# Minibinder variants against the IstB-like ATP binding N-terminal domain

The target is the IstB-like ATP binding N-terminal domain from Bacillota.

Target sequence: MWTEQTVQKLRQMRLHGMADAVVNQAERTDVQGLGFEERLALIVDAEWNARENRRLTRLLKEARLKIPQACLEDIDYTHSPEFDSW

Starting binder: MSEMERKIARLERAVREKEPPSTIVEYANELQMFLIRNPGLSEEEVERIYNTVRAALLYLKKNFPGFAPGFETLLKNLDMVYRRAMKRAKAQ

Predicted starting complex, target first:
Amino acid sequence: MWTEQTVQKLRQMRLHGMADAVVNQAERTDVQGLGFEERLALIVDAEWNARENRRLTRLLKEARLKIPQACLEDIDYTHSPEFDSW
Amino acid sequence: MSEMERKIARLERAVREKEPPSTIVEYANELQMFLIRNPGLSEEEVERIYNTVRAALLYLKKNFPGFAPGFETLLKNLDMVYRRAMKRAKAQ
């Protein structure tokens, strides 16, 4: 059983994906047959995938905000080199 | 409709309707997170989630090539999560 202090430390370190995964596992019965390494891998996967997703989502949203209105009128996928680097 | 089915339908609709790529990525992640959070899924359920998320990420890579390295990273992560989930499902 994970302690509240362990979860609190994870959140203080901004590892919210891990903290959520730990709490989720504590509430589930279908993790009882998993070894420690498998349970840890699921916890790390939750944080890792959340971080990679947030990074890409931010880049996609920022790319939309940085495209000037005049450049949007020229976008018909003939692409400038700058746009292709995204 | 189950939570899994709702998330699948939402992601498929987002792709079909050509919603913003950030929205499709977010929906794909939430469906992949369901796979991570539910270690007791059957082989059929794991395969169904995998195919749906993979199709969405391939659509994004094809249609937004300037971000292809990011989508490739997500595809590699998906493959690893899938292999672990399928191993668990087959062990049941």

All structures and outcomes here are computed, and none has been measured experimentally.

## Aspartate in place of Glu26, lysine in place of Phe67

In the binder's helix 2, Glu26 rests on target Thr57 and forms a salt bridge with Lys61. The binder's loop residue Phe67 lies against target Leu59, Leu60 and Ala63. The variant is expected to be a weaker binder than its parent, the starting design, which stays. Asp26 hydrogen-bonds to target Asn53 instead, and Lys67 keeps only Leu60. The lost salt bridge and poorer nonpolar cover may both matter.

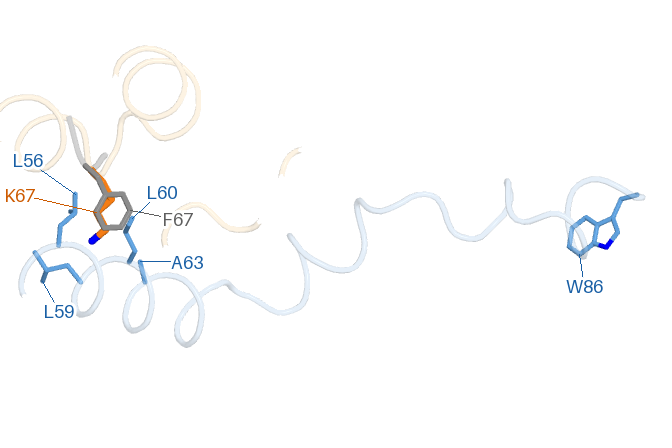
Lysine in place of Phe67 near target Leu59, Leu60 and Ala63, with the old side chain gray, the new one orange and the target blue. Dashes in these pictures mark polar contacts in a single prediction; only those that persist from model to model count as bonds in the text.

## Glutamate in place of Ala9, valine in place of Asn29, leucine in place of Gly66, isoleucine in place of Met80

Asn29 touches target Asn53, Met80 in helix 4 touches Asp45, and loop residue Gly66 grazes Phe83. Ala9 in helix 1 has no steady partner. This variant comes out behind in the prediction. The binder docks differently, with Val29 on target Ala63 and Ile80 on Glu82 and Trp86, so no single replacement can be blamed.

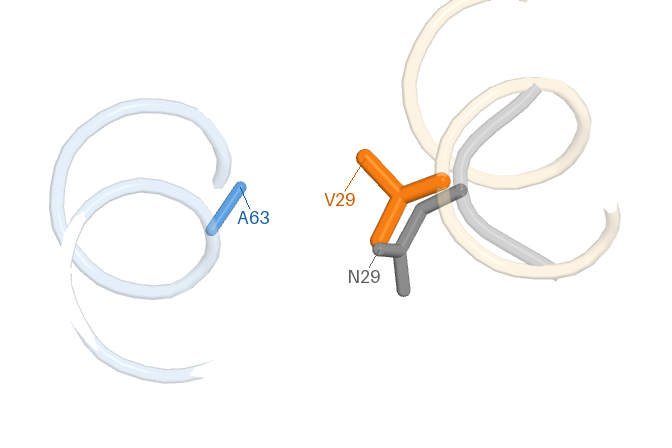
Valine in place of Asn29 near target Ala63, with the parent laid onto the new pose.

## Glycine in place of Asn29, serine in place of Ala55

Asn29 lies against target Asn53, while Ala55 in helix 3 makes no lasting contact. Predicted binding is greatly reduced. The pose changes and neither new residue holds the target, leaving the cause unclear.

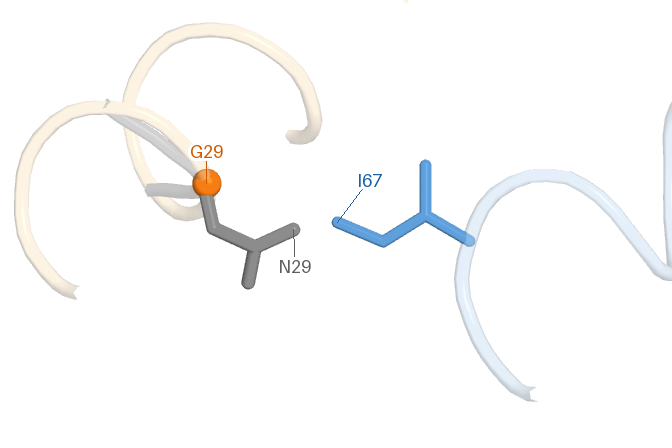
Glycine in place of Asn29, with target Ile67 shown and the parent laid onto the new pose.

## Glutamine in place of Met33, asparagine in place of Phe64

Met33 in helix 2 sits against target Ala46 and Asn49, and loop residue Phe64 only brushes Tyr77. Predicted binding is improved, and this variant becomes the parent. Gln33 hydrogen-bonds to the backbone of target Ala46, while Asn64 has no steady partner. An amide may suit this partly polar spot, though its effect is not isolated.

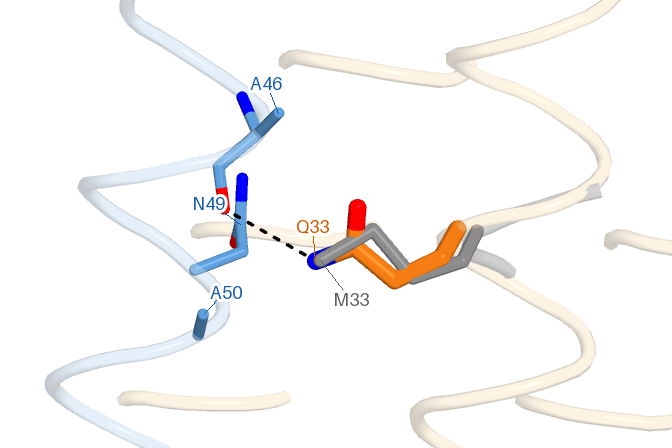
Glutamine in place of Met33 beside target Ala46, Asn49 and Ala50.

## Arginine in place of Asn29, threonine in place of Gln33, asparagine in place of Arg37, phenylalanine in place of Leu74

Asn29 touches target Asn53 and Gln33 bonds to Ala46. Arg37, ending helix 2, makes backbone hydrogen bonds with target Asn24 and Arg28, and Leu74 in helix 4 meets Glu52 and Leu56. The variant falls far behind in the prediction. Arg29 and Asn37 keep the old partners, but Thr33 and Phe74 lose theirs, which plausibly explains the drop.

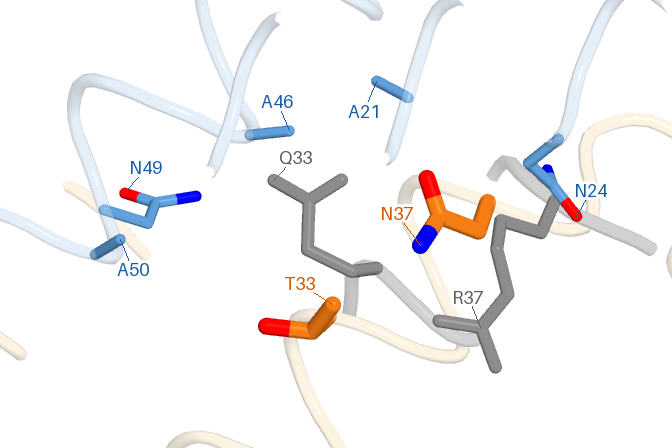
Asparagine in place of Arg37 and threonine in place of Gln33, near target Asn24, Ala46 and Asn49.

## Methionine in place of Arg37, arginine in place of Thr73

Arg37 engages target Asn24 and Arg28, and Thr73 in helix 4 touches Glu52. Predicted binding is essentially unchanged, so the parent stays. Met37 adds packing on target Asp20 and Ala21. Arg73 forms a salt bridge with target Glu52 but approaches the positive Arg55, which may offset the gains.

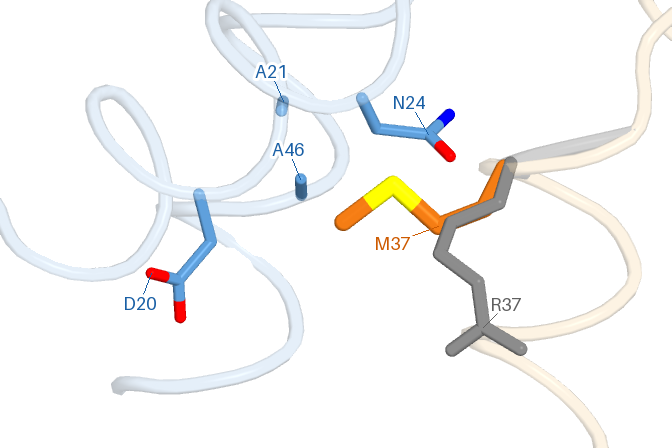
Methionine in place of Arg37 beside target Asp20, Ala21 and Asn24.

## Glycine in place of Asn29, methionine in place of Arg37

Asn29 still contacts target Asn53, and Arg37 contacts Asn24 and Arg28. The variant is expected to be a stronger binder, and both replacements are carried forward. Met37 covers target Asp20, Ala21 and Asn24, while Gly29 hardly reaches Asn53. Binder Val25, Gln33 and Ile36 gain packing, suggesting that glycine lets helix 2 settle closer. Neither replacement helped in its earlier pairing, so context seems to matter.

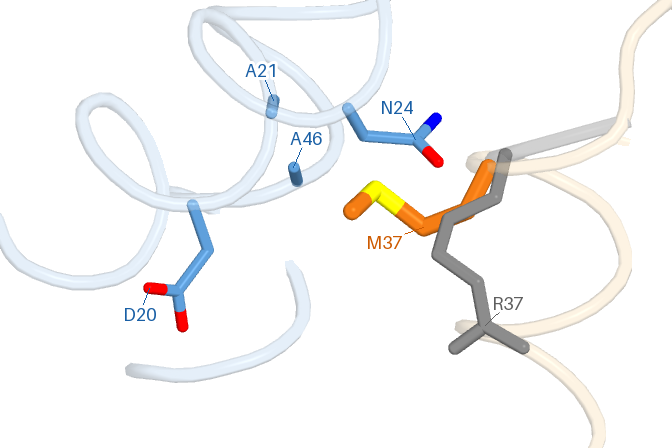
Methionine in place of Arg37, with target Asp20, Ala21, Asn24 and Ala46.

## Phenylalanine in place of Val25, glutamine in place of Asn77

Val25 in helix 2 packs against target Leu60 and has a backbone hydrogen bond with Asn53. Asn77 in helix 4 skims target Trp48 and Asn49. Predicted binding drops sharply. Gln77 rests on target Trp48 and Phe25 spreads from Asn53 to Leu60, but the hydrogen bond disappears. Binder Pro21 and Leu74 lose their leucine contacts, as though the ring wedges the helices apart.

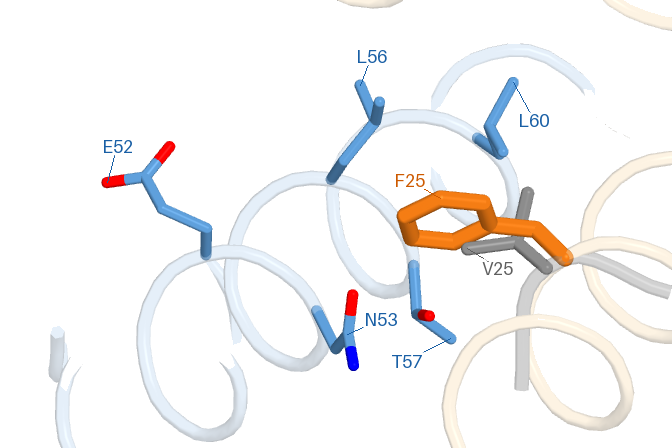
Phenylalanine in place of Val25 among target Asn53, Leu56, Thr57 and Leu60.

## Lysine in place of Val25, glutamine in place of Pro39

Val25 meets target Asn53 and Leu60. Pro39, in the loop after helix 2, nestles among target Arg28, Asp30, Val31, Leu34 and Leu42. A much weaker binder is expected. Lys25 hydrogen-bonds to target Asn53 but brings charge beside Leu56 and Leu60. Gln39 bonds to target Arg28 yet leaves Asp30 and Leu34, and binder Asn38 releases Arg28. Proline's compact ring probably fits this hollow better.

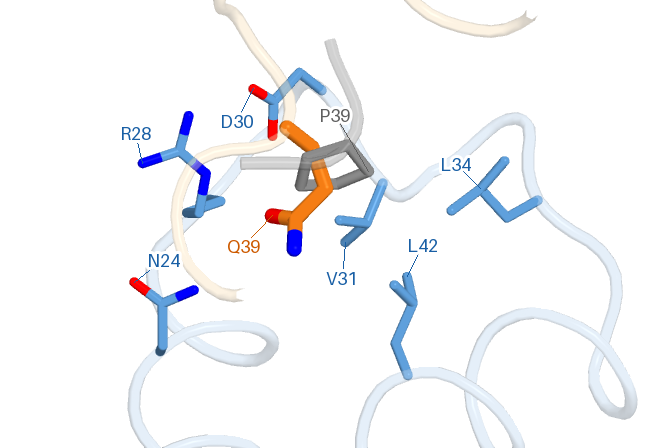
Glutamine in place of Pro39 near target Arg28, Val31, Leu34 and Leu42.

## Isoleucine in place of Ser22, proline in place of Leu74

Ser22, early in helix 2, touches target Lys61, and Leu74 lies on Glu52 and Leu56. The prediction puts this variant far behind. Ile22 adds target Leu60, but Pro74 keeps only Leu56 and binder Phe71 leaves Leu60. Proline lacks a backbone amide hydrogen and may distort helix 4.

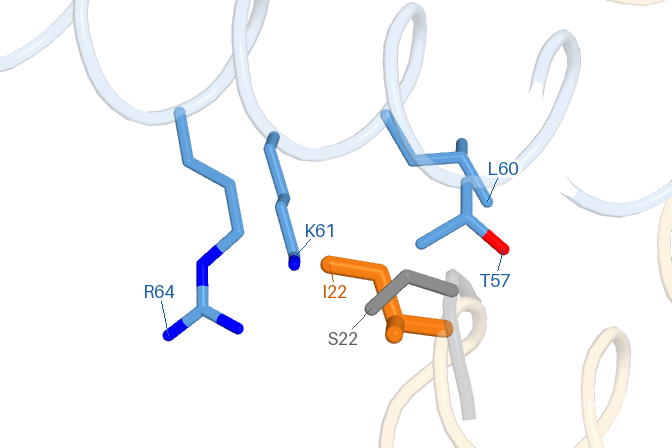
Isoleucine in place of Ser22 beside target Leu60 and Lys61.

## Asparagine in place of Gln32, alanine in place of Val53, phenylalanine in place of Asn64, arginine in place of Thr73

Gln32 in helix 2 hydrogen-bonds to target Asn49, and Thr73 now barely reaches Glu52. Binder Val53 in helix 3 and Asn64 have no steady partners. The variant comes out ahead in the prediction and becomes the parent. The shorter Asn32 both bonds to and packs against target Asn49, and Arg73 again pairs with Glu52 near Arg55. Ala53 and the restored Phe64 make no lasting contact. The closer amide fit may help, but the credit cannot be divided.

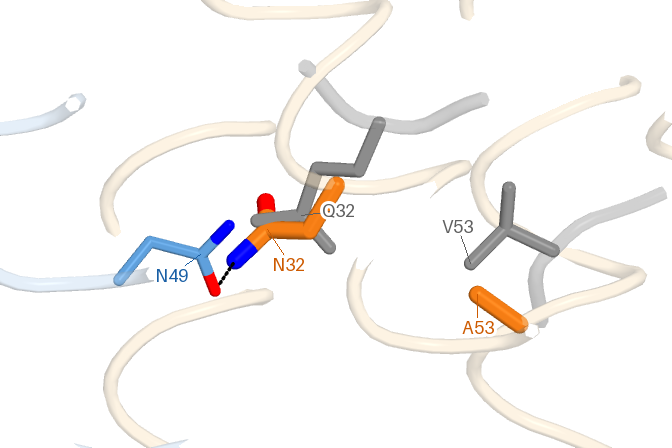
Asparagine in place of Gln32 and alanine in place of Val53, with target Asn49.

## Serine in place of Val25, asparagine in place of Glu26, methionine in place of Leu74, histidine in place of Arg88

Val25 and Leu74 share target Leu56, and Glu26 pairs with Lys61. Arg88, late in helix 4, touches target Leu34 and pairs with Glu38. Predicted binding is greatly reduced. No reliable pose emerges, so contacts cannot be read; giving up salt bridges and nonpolar packing together is a possible cause.

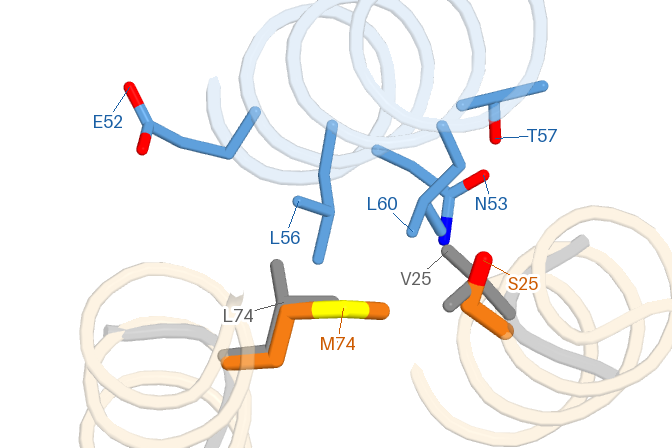
Serine in place of Val25 and methionine in place of Leu74, laid onto the parent's pose near target Glu52, Leu56 and Leu60.

## Phenylalanine in place of Gln33, arginine in place of Met37, glutamate in place of Arg73 and Asn77

Gln33 bonds to target Ala46 and Asn49, Met37 covers Asp20, Ala21 and Asn24, Arg73 pairs with Glu52, and Asn77 grazes Trp48 and Asn49. This variant is expected to be a far weaker binder. It docks elsewhere, with Phe33 on target Asp84, Glu73 on Arg64, Glu77 on Ile67 and Trp86, and Arg37 unengaged. Acidic target Asp45 and Glu52 may repel the glutamates from the original site.

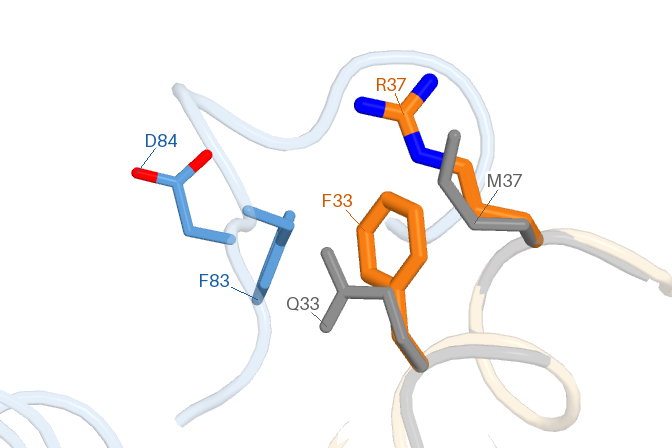
Arginine in place of Met37 and phenylalanine in place of Gln33, with target Phe83 and Asp84 and the parent laid onto the new pose.

## Aspartate in place of Glu26, leucine in place of Lys62, glutamine in place of Met80, isoleucine in place of Arg84

Glu26 pairs with target Lys61, and Arg84 in helix 4 pairs with Asp45, which Met80 only brushes. Lys62 in helix 3 has no steady partner. Predicted binding is reduced. Gln80 hydrogen-bonds to target Asp45 and Ile84 meets Leu34, Glu38 and Leu42, but these gains apparently do not repay the lost salt bridges. Aspartate again seems too short to reach Lys61.

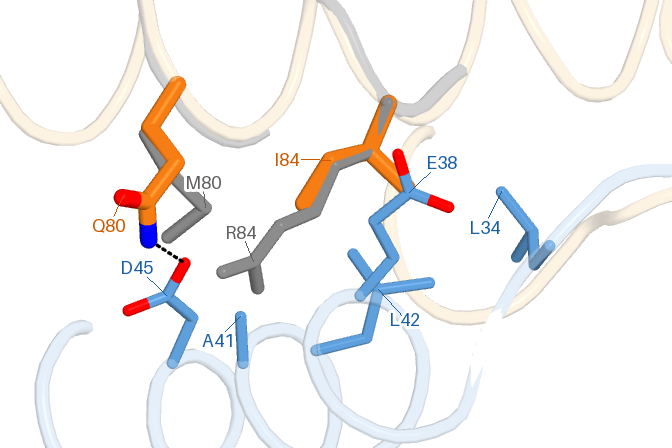
Isoleucine in place of Arg84 and glutamine in place of Met80 near target Leu34, Leu42 and Asp45, with the parent laid onto the new pose.

## Glutamate in place of Pro39, asparagine in place of Gly40, tyrosine in place of Pro65, leucine in place of Arg88

Pro39 fills the hollow by target Val31, neighboring Gly40 makes a backbone hydrogen bond with Asp30, and Arg88 pairs with Glu38. Loop residue Pro65 makes no steady contact. The variant ends up far behind in the prediction. The pose shifts: Glu39 forms a salt bridge with target Arg28 but abandons the hollow, Asn40 loses Asp30, and Leu88 trades Glu38 for Gln32. The native proline-glycine turn probably supplies a shape that charge pairing cannot replace.

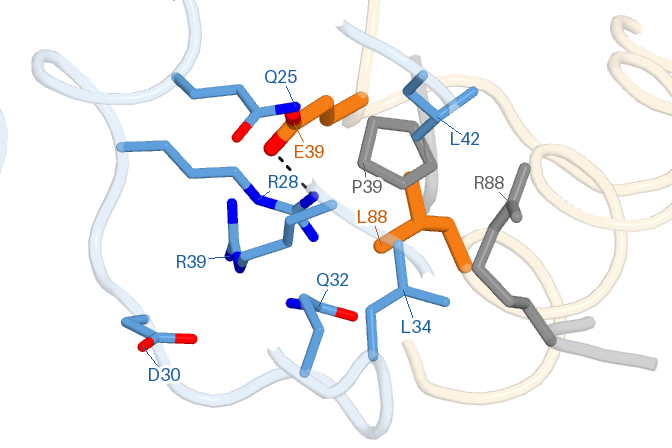
Glutamate in place of Pro39 and leucine in place of Arg88, near target Arg28, Gln32 and Leu34.

## Glutamine in place of Asn32, methionine in place of Gln33, arginine in place of Met37, glutamate in place of Val81

Asn32 and Gln33 bond to target Asn49, Gln33 also bonds to Ala46, and Met37 covers Asp20, Ala21 and Asn24. Val81 in helix 4 has no steady partner. A weaker binder is expected. Arg37 gains a salt bridge with target Asp20, but Gln32 loses its packing, Met33 loses the hydrogen bonds, and Glu81 sits near the like-charged Asp45. Those costs likely outweigh the gain.

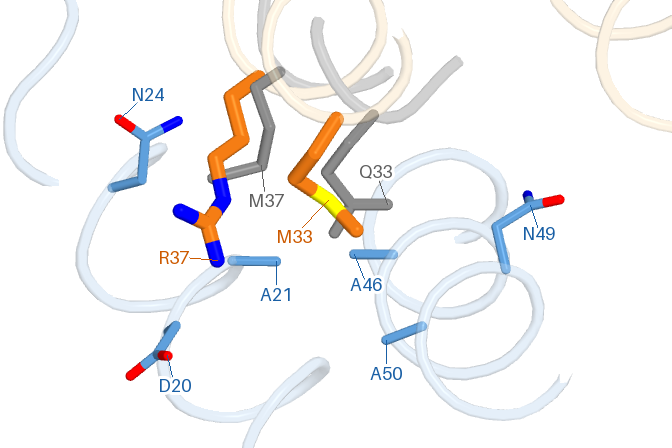
Arginine in place of Met37 and methionine in place of Gln33, near target Asp20, Asn24, Ala46 and Ala50.

## The resulting design and what the target favors

The best design carries Gly29, Asn32, Gln33, Met37, Ala53 and Arg73. It is expected to be a far stronger binder than the start, with a confidently modelled interface.

Final binder: MSEMERKIARLERAVREKEPPSTIVEYAGELNQFLIMNPGLSEEEVERIYNTARAALLYLKKNFPGFAPGFERLLKNLDMVYRRAMKRAKAQ

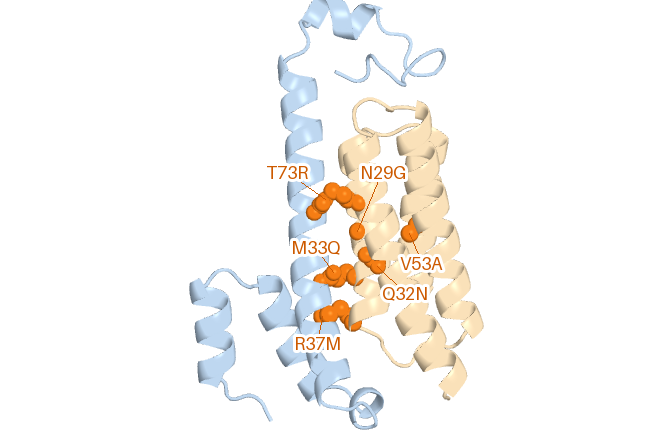
The final complex, with the target pale blue, the binder pale orange and the side chains that differ from the start as orange spheres.

Since replacements came in groups, individual preferences remain inferences. The predictions favor nonpolar cover over target Leu56, Leu59 and Leu60, supplied by the binder's compact Val25, aromatic Phe67 and Phe71, and Leu74. At the other end, they favor binder Pro39 and Gly40 against target Asp30, Val31 and Leu34, with Ile36 on Leu42 and Met37 by Ala21.

Between these patches, the favored binder has glycine at 29 and amides at 32 and 33, facing target Ala46 and Asn49. Long charged side chains complete the interface: binder Glu26 for target Lys61, and binder Arg73, Arg84 and Arg88 for target Glu52, Asp45 and Glu38.

The predictions argue against bulk or charge at binder position 25, shortening Glu26, replacing Pro39, putting proline at 74, and placing acidic side chains near target Asp45 or Glu52.